Target, a bacterial addiction module toxin of the HicA family: MTSRDLPSISGKDLIKLLTKDGWEDARKANHGRALKKKFGDGWKVTVIPDKSDSMPKGTLHEILGPKQTGIGRDGLLELIDKYDI

Starting binder, a nanobody (VHH): EVQLVESGGGLVQAGGSLRLSCAASGFTVDTNNMGWYRQAPGKQRVVVASISLISIINYPDSVKGRFTISRDNAKNTVYLQMNSLKPEDTAVYYCAKIDRKGGILEYHWGQGTQVTVSS

Folding the sequences together gives this model.
């Protein structure tokens, strides 16, 4: 990745990582794919652009934020370390 | 359920080219770490190309610039294009699906395809 702050990643690749980590590809949405994962008694939902280009950092930050996945920068780095070779 | 079937090996003269294919079933090549490995007689199996889950490609120096890994997601197939072949490239070539689980790697191997490069 380009720096220790927020790595560059495409929406297609983020979908792959999240799917490996138990997120369900729930449906096609207007601006990408909707993924969901059960956390305790509730669900978290995110919509990720299904494109091969690197995501704008603001979009990625929102996807990683508390209103969507909630995994943050460190959570993304952990997913890469956990599933990527 | 995971199956990998290599093809495209054979006898070729030095300087020649071969394209290996790895047809996969039971999983999607696009969403998995994939690699090509080779094993020469009396030696350990070693990686010659990999393409990661997030499309990062790596080659060892011994083949860099000569070998190219690619995948065709519509055909669920991984390729190894081998150019400028040398007798030292003679080996059985294996396709692998590489799963990372808790810090250890689990490999699923194909049957292998023989590549023989004559001088």
């Amino acid at each position: 990745m380009t720096s220790r702050d927020l790595p560059s990643i495409s929406g297609k690749d983020l979908i792959k990582l999240l799917t490996k980590d138990g997120w369900e590809d729930a449906r096609k949405a207007n601006h990408g794919r909707a993924l969901k994962k059960k956390f305790g008694d509730g669900w978290k939902v995110t919509v990720i652009p299904d494109k091969s280009d690197s995501m704008p950092k603001g979009t990625l930050h929102e996807i990683l934020g508390p209103k969507q996945t909630g995994i943050g920068r460190d959570g993304l780095l952990e997913l890469i370390d956990k599933y990527d070779i | 359920e995971v199956q990998l079937v290599e093809s495209g090996g054979g006898l070729v003269q030095a300087g020649g080219s071969l394209r290996l294919s790895c047809a996969a079933s039971g999983f999607t090549v696009d969403t998995n770490n994939m690699g090509w490995y080779r094993q020469a007689p009396g030696k350990q199996r070693v990686v010659v190309a990999s393409i990661s889950l997030i499309s990062i490609i790596n080659y060892p120096d011994s083949v860099k610039g000569r070998f190219t890994i690619s995948r065709d997601n519509a055909k669920n197939t991984v390729y190894l294009q081998m150019n400028s072949l040398k007798p030292e490239d003679t080996a059985v070539y294996y396709c692998a699906k590489i799963d990372r689980k808790g810090g250890i790697l689990e490999y699923h191997w194909g049957q292998g395809t023989q590549v023989t490069v004559s001088s």

The site combines helical target residues, including D13, K16, L17, K20 and I80 to Y83, with D84 and I85 in the loop that ends the chain. The binder's CDR1 reaches target K16, K20, Y83 and I85, its CDR2 lies between the first helical stretch and target D84, and its CDR3 meets the last few target residues. Numbering is sequential along each chain and follows no antibody scheme.

All structures and effects here are computed rather than measured, with each outcome reflecting how a predictive model rates the interface.

## Round 1: position 33

Binder N33 in CDR1 hydrogen-bonds to the backbone of target Y83 and rests against I85. What does N33→F do?

Prediction: Binding is expected to be weaker, and no reliable pose emerges. The phenyl ring cannot make the amide's hydrogen bond and may be too bulky here.

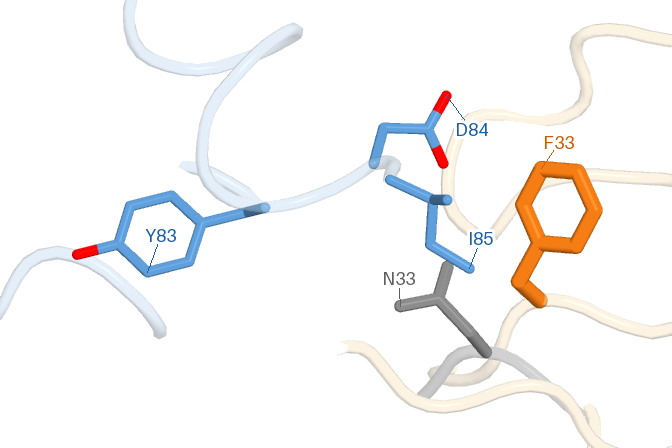
N33→F beside target Y83, D84 and I85, with the old side chain gray, the new one orange and target residues blue. Here and below, any dashes link polar atoms that lie close in one sampled model; the text counts only contacts that most of the models share.

## Round 2: position 56

Binder I56 in CDR2 only grazes target D84. How does I56→R fare?

Prediction: Modelled affinity rises, and this becomes the parent sequence. R56 only brushes target I80 and D84, while binder S55 gains a hydrogen bond to target D13. A positive charge probably suits this acidic neighborhood.

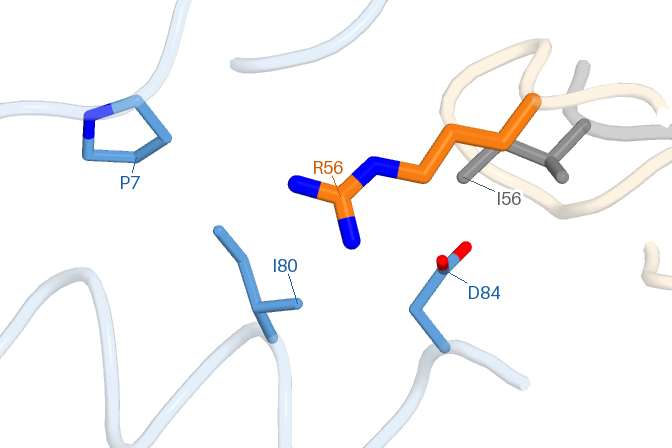
I56→R with target P7, I80 and D84.

## Round 3: position 52

Binder S52 in CDR2 hydrogen-bonds to target D84. What follows from S52→F?

Prediction: The effect is negative. F52 loses that bond and, along with binder R100 and L105, packs against target I85. Binder N33, L53 and I54 lose contacts, suggesting that the ring displaces its neighbors.

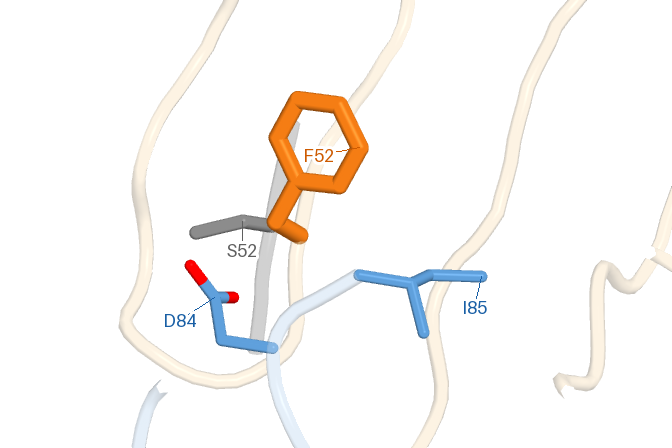
S52→F with target D84 and I85.

## Round 4: positions 33 and 55

Binder N33 now bonds to the backbone of target Y83 and I85, and S55 in CDR2 to target D13. What about N33→H + S55→R?

Prediction: The pair is expected to hurt badly, leaving no dependable pose. Both replace small hydrogen-bonding residues with larger ones, and either could be responsible.

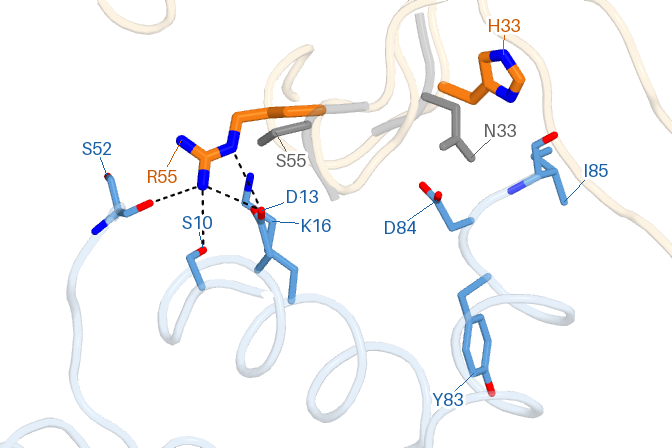
N33→H + S55→R with target residues including D13, K16, Y83 and I85.

## Round 5: position 55

Does S55→K alone, replacing the binder's hydrogen bond to target D13, help or hurt?

Prediction: Computed binding is weaker. K55 forms a salt bridge with target D13 but also sits near target K16, so repulsion may outweigh the attraction.

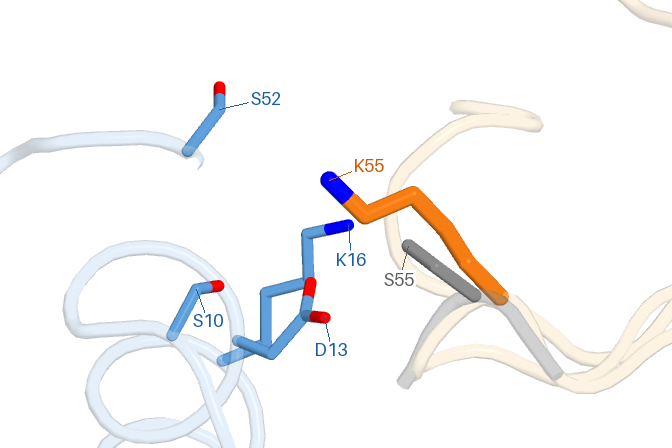
S55→K with target S10, D13, K16 and S52.

## Round 6: position 54

Binder I54 in CDR2 nestles among target D13, L17, I80 and D84, its backbone bonding to D84. What happens with I54→Y?

Prediction: Modelled affinity falls sharply, and the binder cannot be placed with confidence. A space that fits isoleucine is probably too tight for tyrosine's long, rigid side chain.

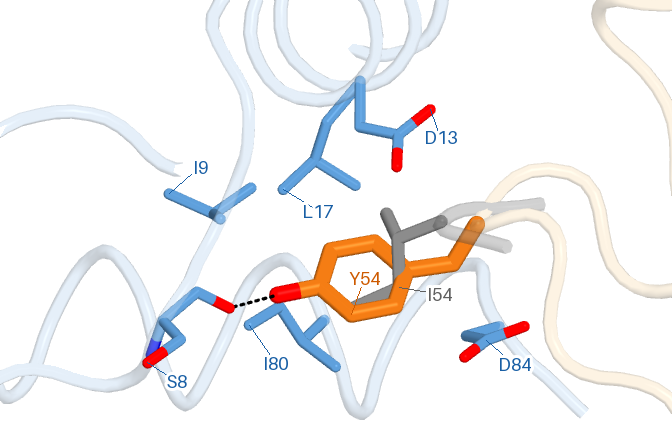
I54→Y with target S8, I9, D13, L17, I80 and D84.

## Round 7: positions 33 and 55

With binder N33 holding the target's terminal backbone and S55 bonded to target D13, what does N33→M + S55→Y bring?

Prediction: The effect is strongly negative, with no trustworthy pose. Methionine cannot reproduce asparagine's hydrogen bonds and tyrosine adds bulk, though their contributions cannot be separated.

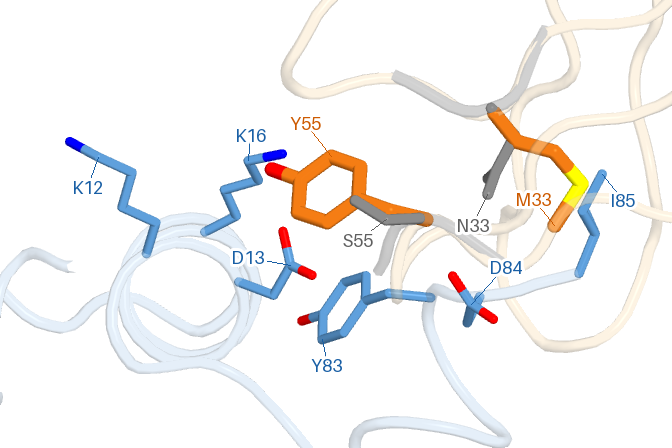
N33→M + S55→Y laid onto the parent's pose, with target residues including D13, K16, Y83 and I85.

## Round 8: positions 31 and 101

Binder T31 in CDR1 now lightly touches target K16 and K20, while K101 in CDR3 has no lasting contact. How does T31→D + K101→Y compare?

Prediction: Binding is expected to be stronger, and both substitutions enter the parent sequence. D31 remains peripheral, Y101 packs against target K82 and Y83, and binder G102 gains a backbone-to-backbone hydrogen bond with K82. The new contacts could matter, as could a less positive binder surface near the target's lysines.

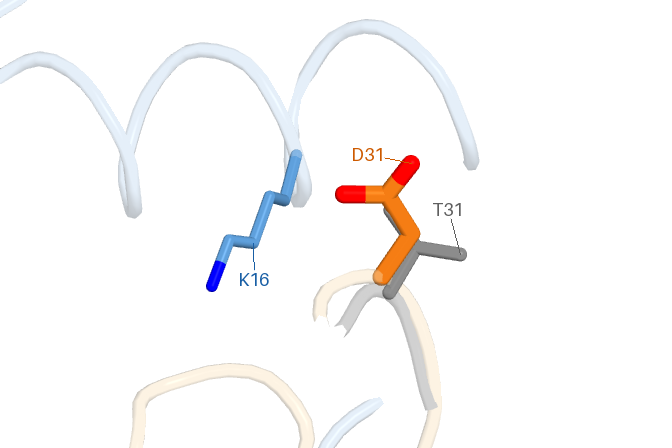
T31→D with target K16.

## Round 9: position 101

Binder Y101 lies against target K82 and Y83. What comes of Y101→E?

Prediction: Modelled affinity is about the same, and Y101 stays. E101 only skims target K82. The ring's packing therefore seems dispensable, although favorable charge may compensate for its loss.

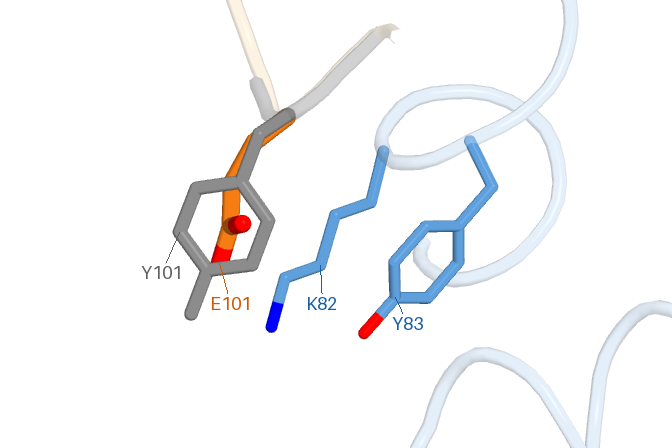
Y101→E with target K82 and Y83.

## Round 10: positions 52 and 102

Binder S52 bonds to target D84 and touches I85, while G102 in CDR3 pairs with the backbone of target K82. What does S52→D + G102→Y do?

Prediction: Computed binding is far weaker, and the pose is uncertain. Aspartate may repel target D84, tyrosine may disrupt a loop shape that glycine allows, or both.

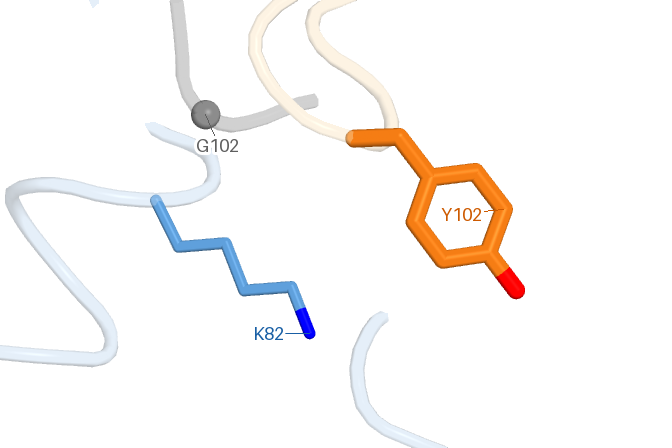
G102→Y laid onto the parent's pose, with target K82.

## Round 11: positions 33 and 102

Binder N33 and G102 both bond to target backbone, the former at Y83 and I85, the latter at K82. How does N33→S + G102→E fare?

Prediction: Together they are expected to hurt. S33 keeps its hold on target I85 but not Y83, and E102 makes no stable contact. Binder N32, L53 and I98 also lose contacts, suggesting a wider loosening that either substitution could cause.

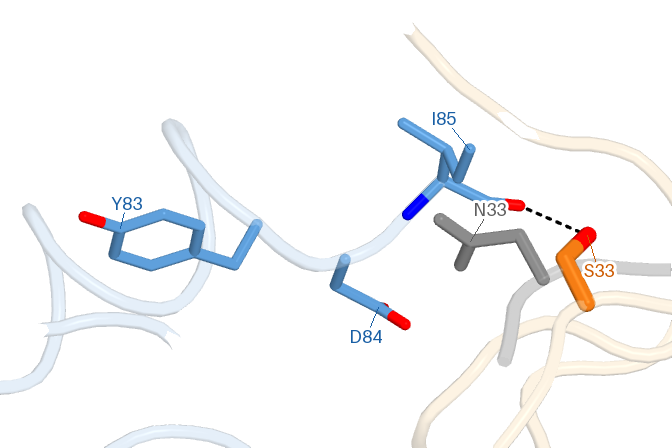
N33→S with target Y83, D84 and I85.

## Round 12: positions 30 and 54

Binder D30 in CDR1 has a salt bridge and a backbone hydrogen bond with target K16, and I54 sits among target D13, L17, I80 and D84. What about D30→Q + I54→Y?

Prediction: Modelled affinity falls steeply, with no reliable pose. I54→Y did the same alone, so the cost of removing D30's charge remains unknown.

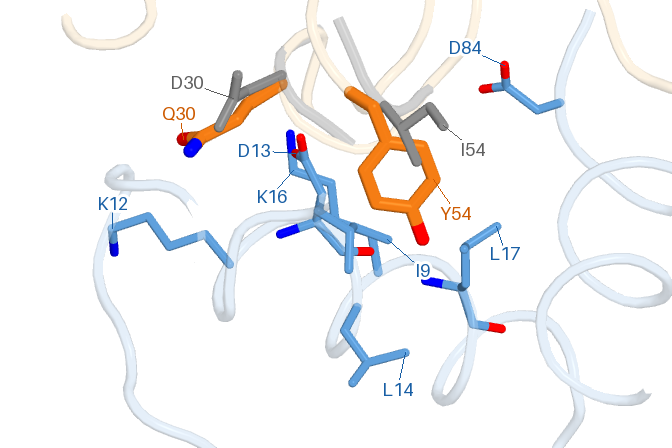
D30→Q + I54→Y laid onto the parent's pose, with target residues including D13, K16, L17 and D84.

## Round 13: positions 31 and 53

Binder D31 grazes target K16 and K20. L53 in CDR2 packs against target K16, L17, K20 and Y83, its backbone bonding to K16 and D84. What follows from D31→W + L53→W?

Prediction: The effect is large and negative. W31 leans on target K16, and W53 keeps leucine's packing partners but trades the D84 bond for one to the Y83 backbone. Binder N32 and N33 lose their hydrogen bonds to the target, perhaps because the added bulk pushes CDR1 away.

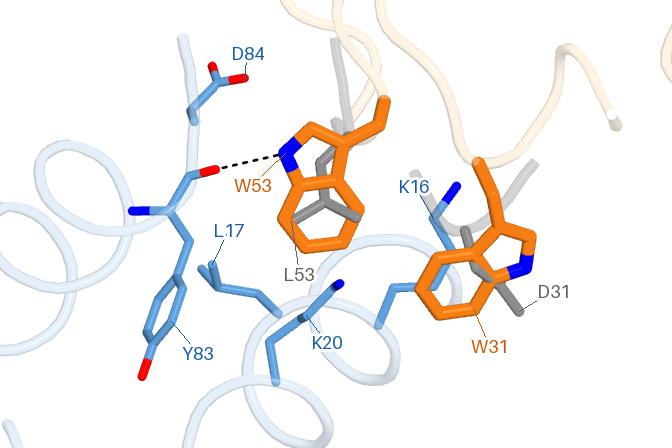
D31→W + L53→W with target K16, L17, K20, Y83 and D84.

## Round 14: position 50

Binder S50 in CDR2 scarcely reaches target I85. What happens with S50→K?

Prediction: Binding is expected to be weaker. K50 packs against target I85, so the contacts do not explain the result; partly burying a charge is one possible cost.

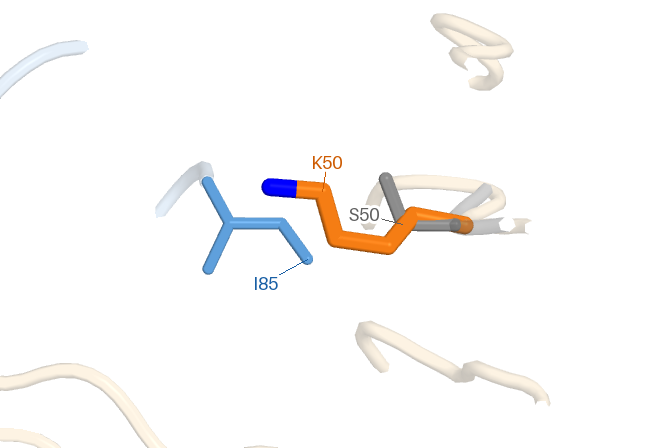
S50→K with target I85.

## Round 15: position 105

Binder L105 in CDR3 makes only glancing contact with target I85. How does L105→V compare?

Prediction: Computed affinity is essentially unchanged, and L105 stays. V105 has no persistent contact and binder R100 stops packing against target K82, suggesting that neither contact contributes much.

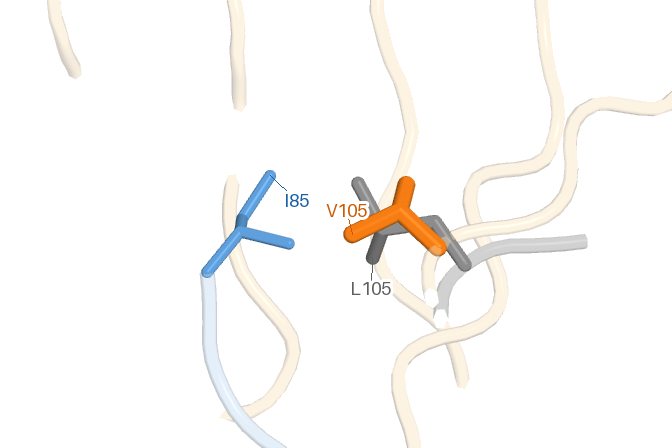
L105→V with target I85.

## Round 16: position 98

Binder I98 in CDR3 rests against target I85. Does I98→Y help or hurt?

Prediction: It is expected to hurt. Y98 keeps the packing and adds a hydrogen bond to the I85 backbone. However, binder I54 loses target I80, and R100 loses a salt bridge with target D81 and packing against K82. The larger ring probably shifts the surrounding interface.

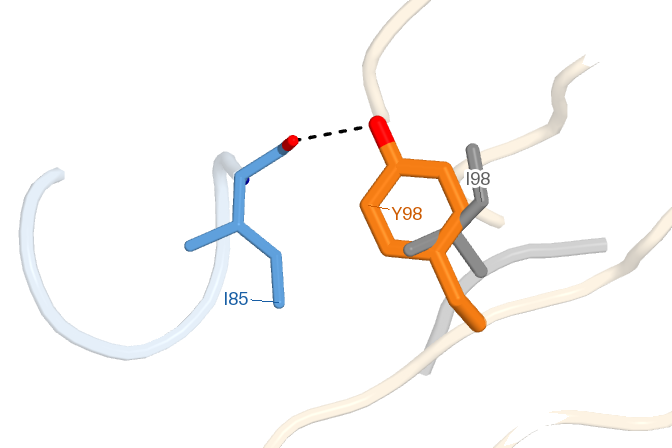
I98→Y with target I85.

## Round 17: position 100

Binder R100 in CDR3 bonds to the backbone of target D81 and D84, forms a salt bridge with D81, and lies against K82, Y83 and I85. What does R100→K do?

Prediction: Modelled affinity rises, and K100 joins the parent sequence. It keeps the backbone bonds and packing, adds packing against target D84 and loses the salt bridge. Its compact charged tip may fit better among the backbone carbonyls.

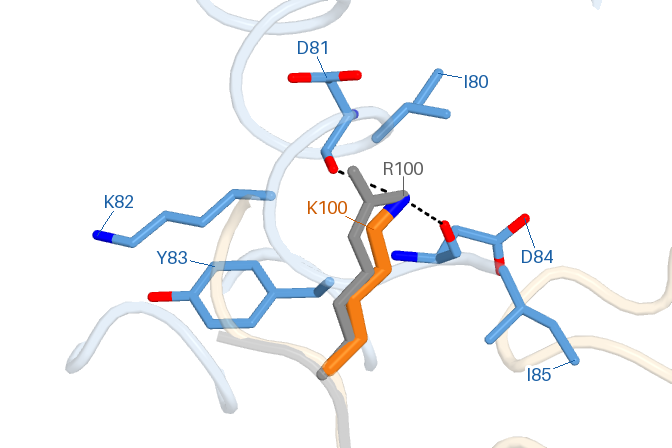
R100→K with target I80, D81, K82, Y83, D84 and I85.

## What the predictions favor

The best design carries T31→D + I56→R + R100→K + K101→Y. Its predicted binding is far stronger than the start's, and its interface is modelled with confidence.

Final sequence: EVQLVESGGGLVQAGGSLRLSCAASGFTVDDNNMGWYRQAPGKQRVVVASISLISRINYPDSVKGRFTISRDNAKNTVYLQMNSLKPEDTAVYYCAKIDKYGGILEYHWGQGTQVTVSS

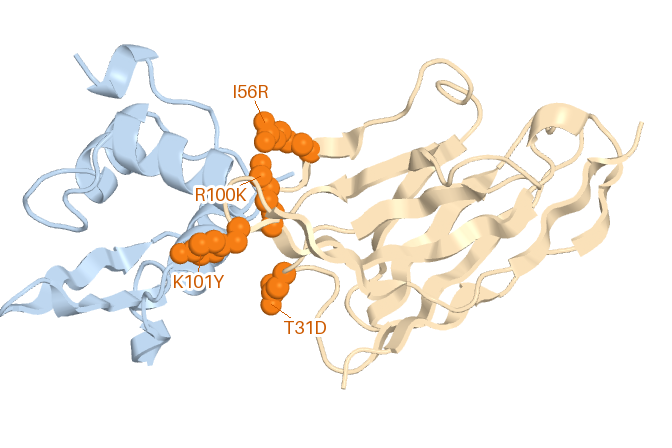
The final complex, target pale blue and binder pale orange, with side chains that differ from the start as orange spheres.

The predictions favor an aliphatic core, with binder L53 and I54 against the target helices and I98 against target I85. Around it, they favor hydrogen bonds to the end of the target chain: binder N33, K100 and G102 engage its backbone, and the small S52 bonds to target D84.

At the rim, the favored charges complement the target. Binder D30 pairs with target K16 and, in the final model, R56 with target D84. Neutral polar residues serve nearby, with binder N32 bonding to target K20 and serine preferred over lysine at position 55. Binder positions 101 and 105 tolerate some change.

The predictions argue against aromatic side chains at binder positions 33, 52, 54 and 98, and against lysine at 50 or 55. An added contact appears to be a poor trade when it disturbs the hydrogen bonds and packing already in place.